Designing a minibinder against HynD

The binder covers a patch of HynD, a protein from Desulfovibrionaceae, where several strands meet their neighbouring loops. Much of this surface is hydrophobic, with a few acidic and polar residues alongside. The binder, 75 residues long, meets it mainly through helices 1 and 4.

Target sequence: MCLATPCKIVEFEDDDVARVQVGDSETFIKCVVMLLPEKPAIGEYVLVHAGFAINVVEEEEARKTIALLEEMTELTGVKPVGNTAFDLSE

Starting binder sequence: SRRMRLVRDFAESNRDSQPSPDVRRLAQEVLNILDRGLSLAEIAEEFGRLAASYEDSSARTFAMLFRMMIERIMQ

Folding the sequences together gives this model.
């Protein structure tokens, strides 16, 4: 299981598929949002697992988590990479 | 249906790109089940049986996610 980096929703391809920015990175992936209780909005943060958005997270919490994961990456040399079936890096 | 195409696309992506052999095999079994002309309820049951057949927790998790997708489509 990979570490889950909060992702920001930047656009939707349709009602069920979002393009998300992984943390503050230049990596954008697609994720399925259909399992969330409500459709998230552009600009909201989600936790992504296995290509699915599983939780919406508050912006402040997301930013703290992103900063923590960036510190862990600098200390270990291992980037937090979500496991995804819809990983369409651009 | 758009959502059924999404299920198939997700399975094809997993079959073609996942590094775990068990996950790739699971994805192919999902595609085979989708091709059997079953009802949505029957597909969900088959995905549940599929999840139960795997020792690897990653493959089980993917099978359960596929089942959840079908159950959401049924609603």
């Amino acid at each position: 299981m990979c570490l889950a980096t909060p992702c920001k929703i930047v656009e939707f391809e349709d009602d069920d598929v979002a393009r998300v920015q992984v943390g503050d990175s230049e990596t954008f992936i697609k994720c399925v949002v259909m399992l969330l209780p409500e459709k998230p909005a552009i600009g909201e943060y989600v936790l992504v697992h296995a290509g699915f958005a599983i939780n919406v997270v508050e912006e402040e919490e997301a930013r703290k988590t992103i900063a923590l994961l960036e510190e862990m990456t600098e200390l270990t040399g291992v980037k937090p990479v979500g496991n995804t079936a819809f990983d369409l890096s651009e | 249906s758009r959502r059924m195409r999404l299920v198939r696309d997700f399975a094809e992506s997993n079959r073609d790109s996942q590094p775990s052999p068990d996950v790739r095999r699971l994805a192919q079994e999902v595609l085979n089940i989708l091709d059997r002309g079953l009802s949505l309820a029957e597909i969900a049951e088959e995905f549940g049986r599929l999840a139960a057949s795997y020792e690897d927790s990653s493959a089980r998790t993917f099978a359960m996610l596929f089942r959840m997708m079908i159950e959401r489509i049924m609603q």

Every structure and every statement about binding here comes from computation, with no experiment behind it. Each candidate makes one swap in the reference, meaning the best design so far, and is compared with it. The starting binder is the first reference, and all swaps are in the binder.

1. Q: Binder F66, on helix 4, has no lasting contact with the target. What does F66→Y do? A: Predicted affinity rises, and this candidate becomes the reference. The tyrosine finds no steady partner either. Elsewhere, binder I73 meets target M34, while binder S13 loses a hydrogen bond to the backbone of target A85. These shifts do not clearly explain the gain.

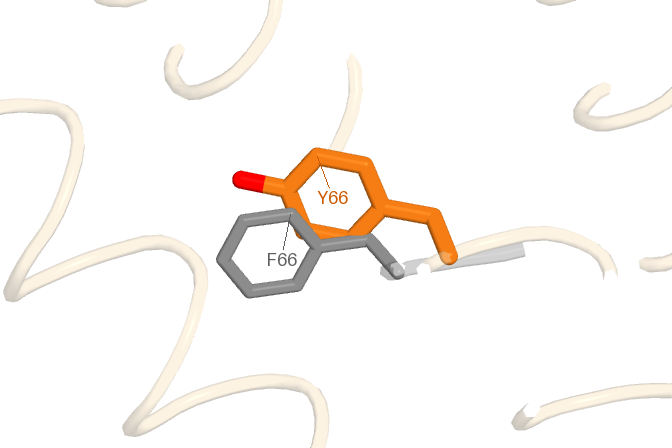
F66→Y is shown with the old side chain gray and the new one orange; target residues, blue in close-ups, are too distant to appear here. In every panel, a dashed line is a polar contact in that particular model; the discussion ignores those that don't recur across predictions.

2. Q: Binder M69, on helix 4, lies against target M34 and F52. How does M69→E fare? A: It is a far poorer predicted binder, so methionine stays. The candidate cannot be placed reliably on the target. A likely cause is the cost of burying a charge between hydrophobic side chains.

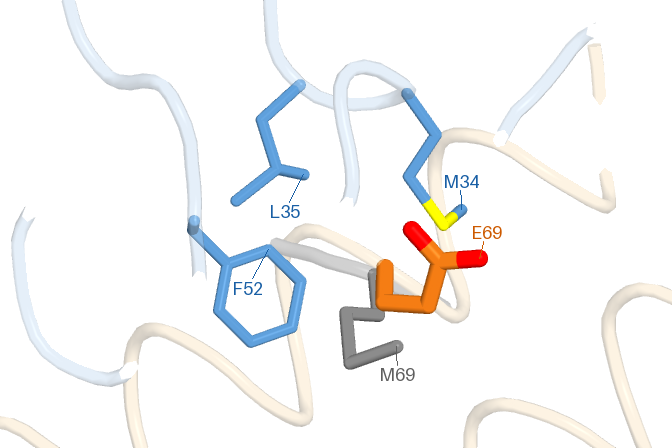
M69→E is overlaid on the earlier design's pose, beside target M34, L35 and F52.

3. Q: On helix 1, binder F10 touches target F52 and F86. What follows from F10→L? A: The swap is predicted to be advantageous and is carried forward. Leucine keeps both partners and adds target G51. Binder L6 now meets target F86, binder D9 meets target L88, and binder N14 hydrogen-bonds to the backbone of target A50. The smaller hydrophobic side chain may let the helix settle closer.

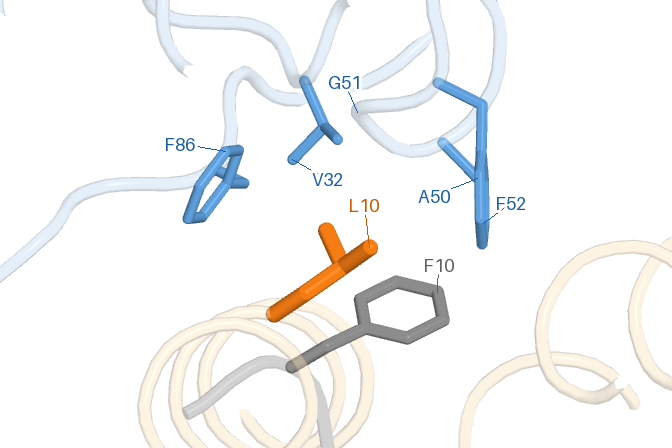
F10→L appears among target V32, A50, G51, F52 and F86.

4. Q: Binder L65, on helix 4, rests on target L35 and F52. What happens with L65→I? A: Predicted affinity falls sharply, and the reference stands. Isoleucine keeps only F52, and binder L6 loses target V32, F86 and L88, although binder R72 gains a hydrogen bond to the backbone of target L36. A side chain branching so near the backbone may fit badly here and shift the binder.

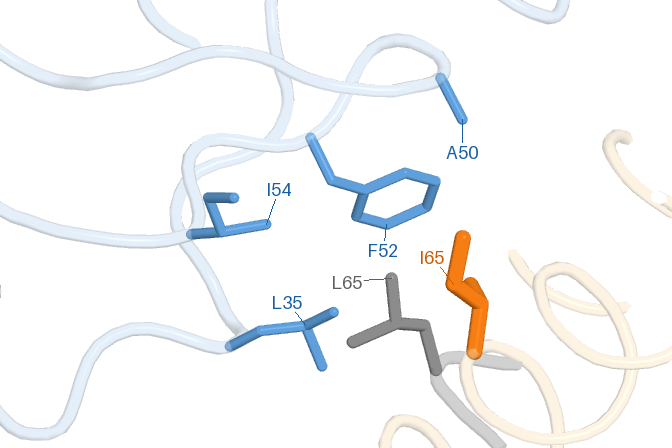
L65→I is drawn with target L35, A50, F52 and I54.

5. Q: Binder F62, also on helix 4, contacts target H49, A50 and F52. Where does F62→H leave the design? A: Predicted affinity is about the same, and the swap is not kept. Histidine touches the same residues, and binder L65 adds target I54. One flat ring apparently stands in for another.

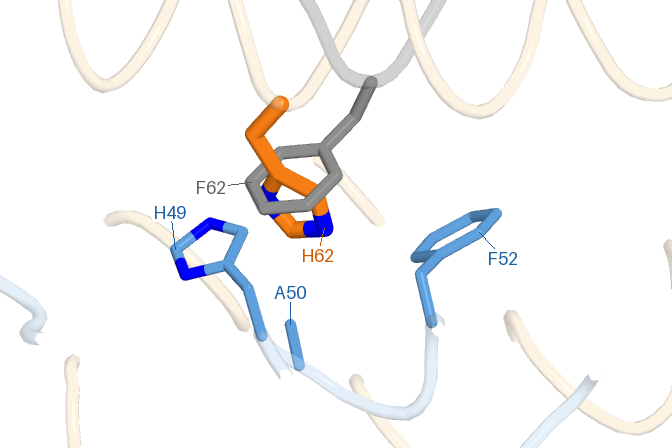
Target H49, A50 and F52 surround F62→H.

6. Q: With binder F62 still against target H49, A50 and F52, what about F62→Y? A: This is predicted to be tolerated, without a gain, so the reference is unchanged. Tyrosine retains H49 and A50 but gives up F52, suggesting that this position need not reach that residue.

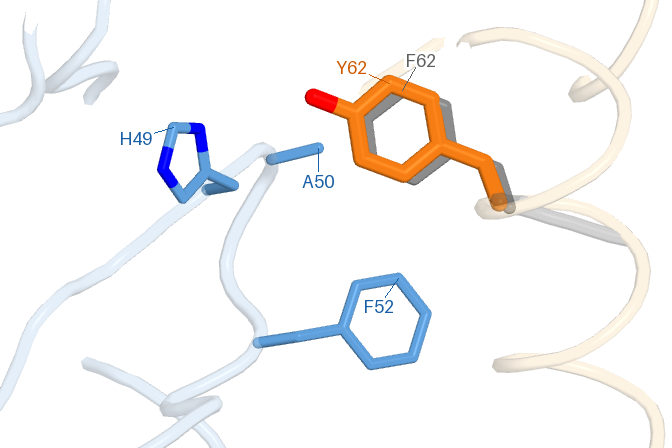
F62→Y is seen next to target H49, A50 and F52.

7. Q: Binder R3, on helix 1, lies along target D16 and M34 and forms a salt bridge with D16. What comes of R3→N? A: The candidate is expected to be a weaker binder and is set aside. Asparagine only grazes D16. Binder F62 also loses target F52, while binder L65 gains target I54. A short, neutral side chain probably cannot replace arginine's reach and charge.

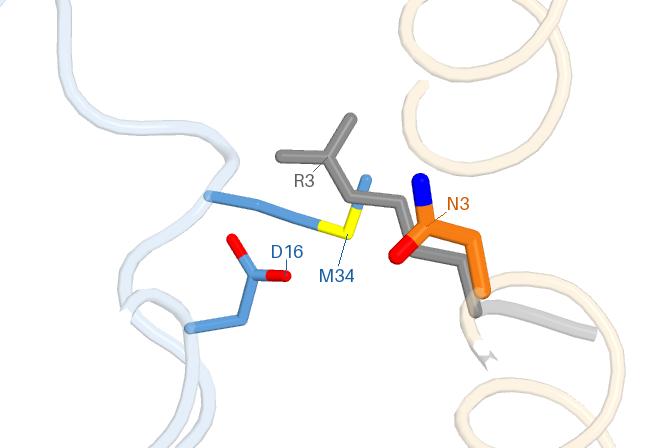
R3→N is shown with target D16 and M34.

8. Q: Binder N14, on helix 1, sits against target A50 and hydrogen-bonds to its backbone. How does N14→Y compare? A: Predicted affinity is much lower, so asparagine remains. Tyrosine still bonds to A50 but leans on target F86. Binder L6 loses target F86 and L88, and binder D9 loses L88 too. The large ring may crowd the target loop carrying those residues.

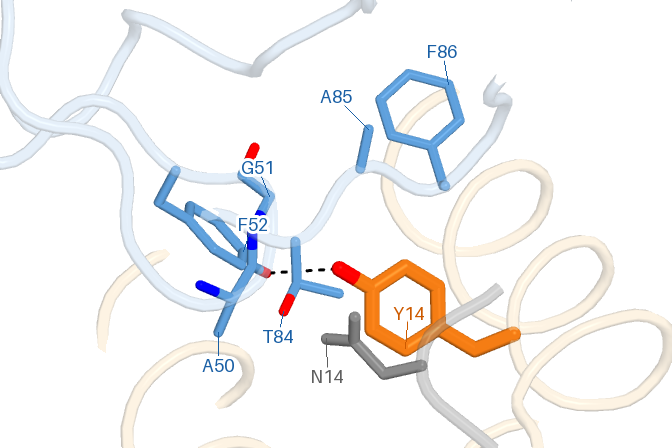
N14→Y appears with target A50, G51, F52, T84, A85 and F86.

9. Q: Binder D9, on helix 1, touches target L88. What is the effect of D9→E? A: Predicted affinity holds level, and the reference stays. Glutamate only brushes target F86, L88 and S89, and binder M69 loses target V32. A close fit against L88 seems to matter little at this position.

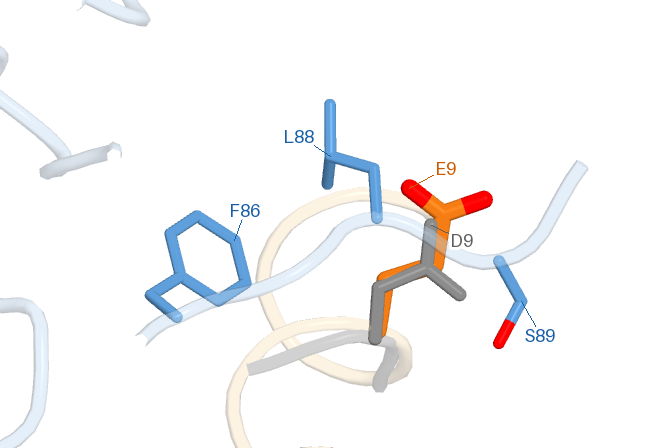
D9→E is drawn near target F86, L88 and S89.

10. Q: In a binder loop, Q18 lies against target A50. What does Q18→H bring? A: It is neither a better nor a poorer predicted binder and is not adopted. Histidine maintains the A50 contact, which may suffice. Binder L65 gains target I54, while binder L6 and D9 lose target L88 and binder F62 loses target F52.

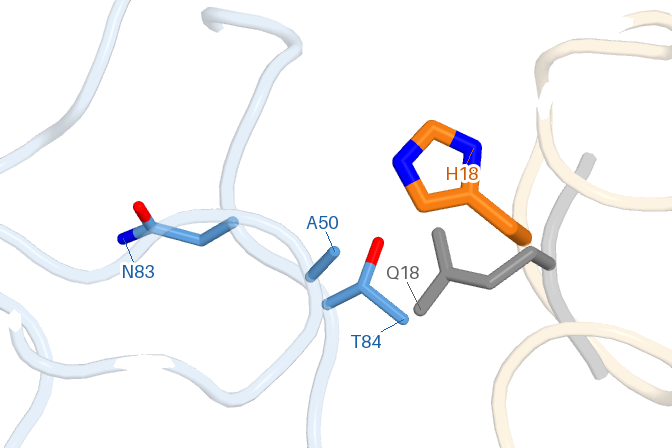
Target A50, N83 and T84 accompany Q18→H.

11. Q: Binder S17, at the end of helix 1, just skims target T84 and A85. How does S17→N do? A: Predicted affinity scarcely moves, so serine stays. Asparagine makes the same faint contacts, as one might expect at the rim of an interface.

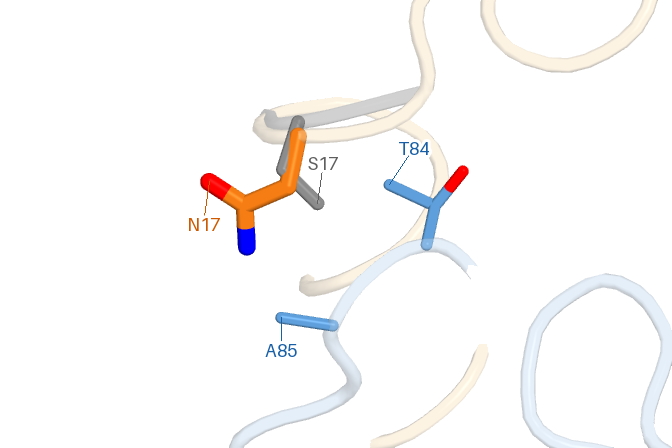
S17→N is shown beside target T84 and A85.

12. Q: Binder I73, on helix 4, makes glancing contact with target M34. What results from I73→F? A: The swap is predicted to be damaging and is dropped. Phenylalanine settles against M34, but binder R3 loses its close packing with target D16 and M34. The ring may win its contact at the arginine's expense.

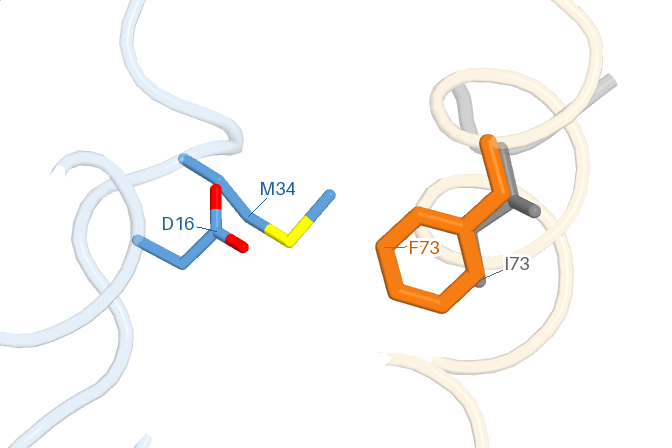
I73→F is pictured with target D16 and M34.

13. Q: Binder L6, on helix 1, nestles among target V17, V32, F86 and L88. What happens with L6→F? A: This candidate is expected to be a much weaker binder, and leucine is retained. Phenylalanine keeps V17 but trades the other hydrophobic partners for acidic target D14 and D16. Binder D9 also loses target L88, and binder R72 loses target L35. The ring is probably too large for the hollow that leucine fills.

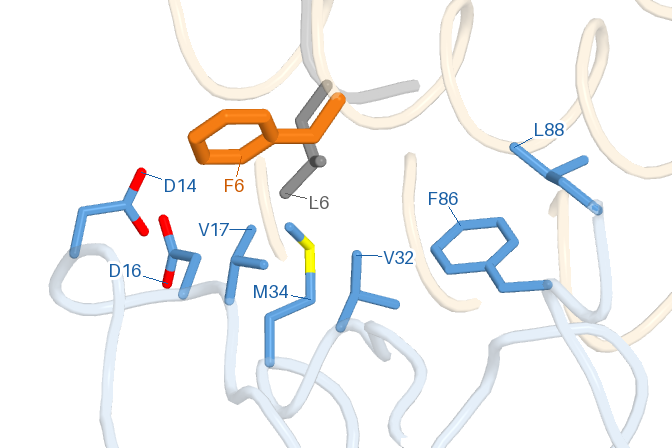
L6→F appears among target D14, D16, V17, V32, M34, F86 and L88.

14. Q: Back on helix 4, binder L65 contacts target L35 and F52. How does L65→Y turn out? A: Predicted affinity is essentially unchanged, and the reference keeps leucine. Tyrosine holds both partners and adds target I54, with mixed gains and losses elsewhere. Since a larger residue fits, isoleucine's difficulty probably lies in its shape and its failure to reach L35.

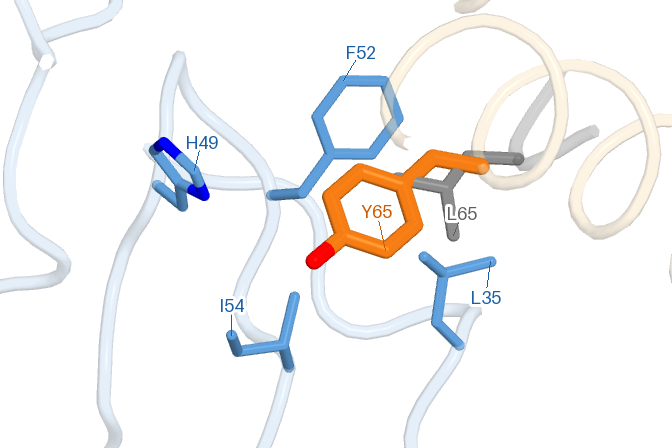
L65→Y is drawn with target L35, H49, F52 and I54.

15. Q: Binder S17 remains in faint contact with target T84 and A85. What does S17→Q do? A: It is predicted to be tolerated but offers no advantage and is left behind. Glutamine lightly touches target A85, F86 and D87. Neither amide tried here finds a firm partner, which may explain the indifference.

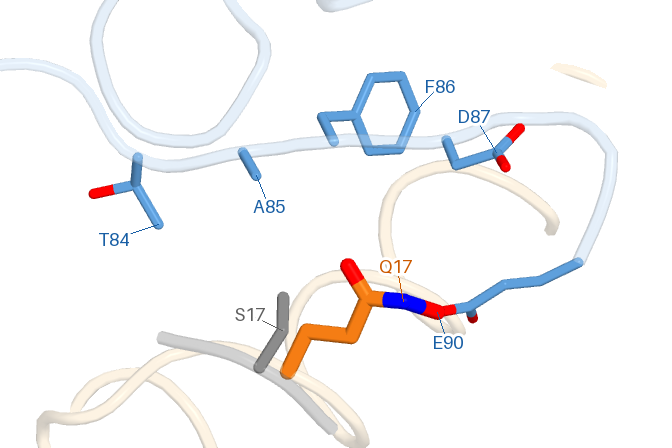
S17→Q is seen near target T84, A85, F86, D87 and E90.

16. Q: The ring of binder F62 lies against target H49, A50 and F52. What follows from F62→T? A: Predicted affinity is higher, making this the new reference. Threonine touches A50 and hydrogen-bonds to H49, as the backbone of binder S58 now does too. Binder L65 gains target I54, though binder L6 and D9 lose target L88 and binder M69 loses target L35. A small polar side chain plausibly allows bonds to H49 that none of the rings provides.

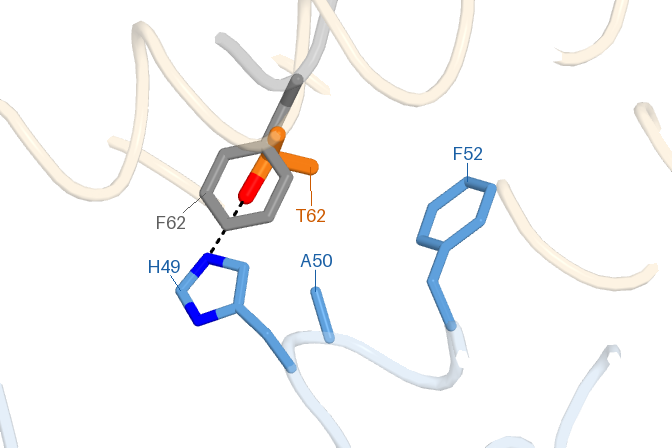
F62→T is shown against target H49, A50 and F52.

17. Q: Binder S13, on helix 1, touches target F86 and hydrogen-bonds to the backbone of target D87. How does S13→E fare? A: It is a comparable predicted binder, and serine stays. Glutamate has no lasting target contact, so serine's interactions with this loop may contribute little.

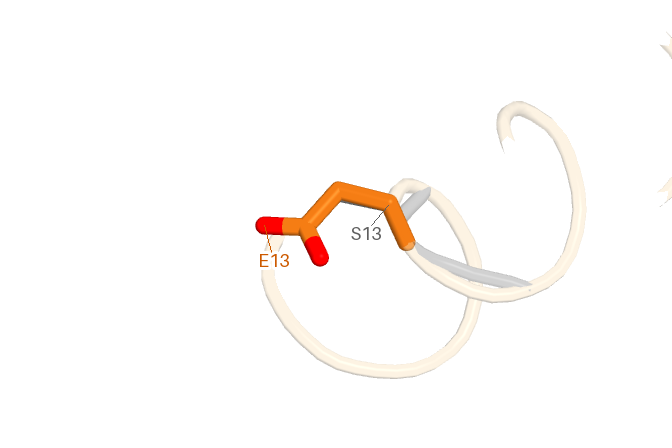
S13→E is shown with the old binder overlaid on the new pose and no target residue near enough to draw.

18. Q: Binder R72, on helix 4, rests on target M34 and L35 and hydrogen-bonds to the M34 backbone. What comes of R72→M? A: Predicted affinity stays about level, and arginine is kept. Methionine preserves only the packing against M34. That nonpolar contact may be the useful part of what arginine supplies.

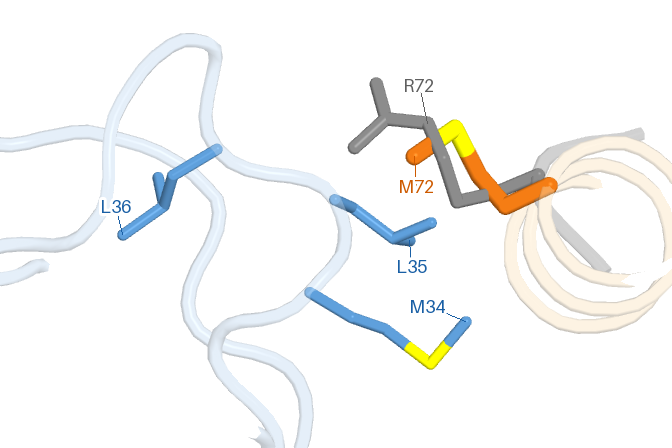
R72→M appears beside target M34, L35 and L36.

The best design overall is candidate 16, which carries F66→Y, F10→L and F62→T. It is a far better predicted binder than the start, and its interface is modelled with confidence.

Final binder sequence: SRRMRLVRDLAESNRDSQPSPDVRRLAQEVLNILDRGLSLAEIAEEFGRLAASYEDSSARTTAMLYRMMIERIMQ

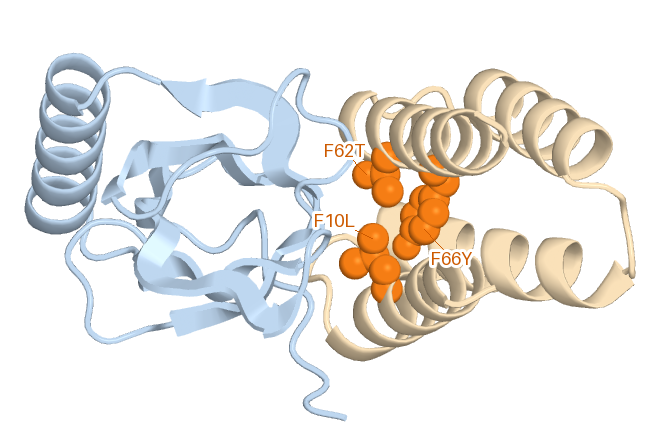
The whole final complex shows the target in pale blue and the binder in pale orange, with side chains that differ from the start as orange spheres.

What, then, does this target want? The predictions favor a hydrophobic centre of well-fitted side chains. On binder helix 1, that means leucine over phenylalanine at both position 6, against target V17 and V32, and position 10, against target G51, F52 and F86. On helix 4, binder L65, M68 and M69 together cover target V32, M34, L35, F52 and I54, with tyrosine an acceptable alternative at 65. Tyrosine is also favored at binder position 66. It touches target F52 in the final complex, though that contact is not steady when the swap is first made.

Around this centre, the predictions favor particular polar partners: binder R3 paired with target D16, a compact binder N14 at the backbone of target A50, and a small binder T62 bonded to target H49. Binder positions 9, 13, 17, 18 and 72 accept the swaps tried with little predicted effect.

The changes to avoid in the binder, by these predictions, are a negative charge at 69, isoleucine at 65, a short neutral residue at 3, and bulky rings at 6, 14 or 73. Several of these make a new contact while displacing others, so each swap is best judged across the whole interface.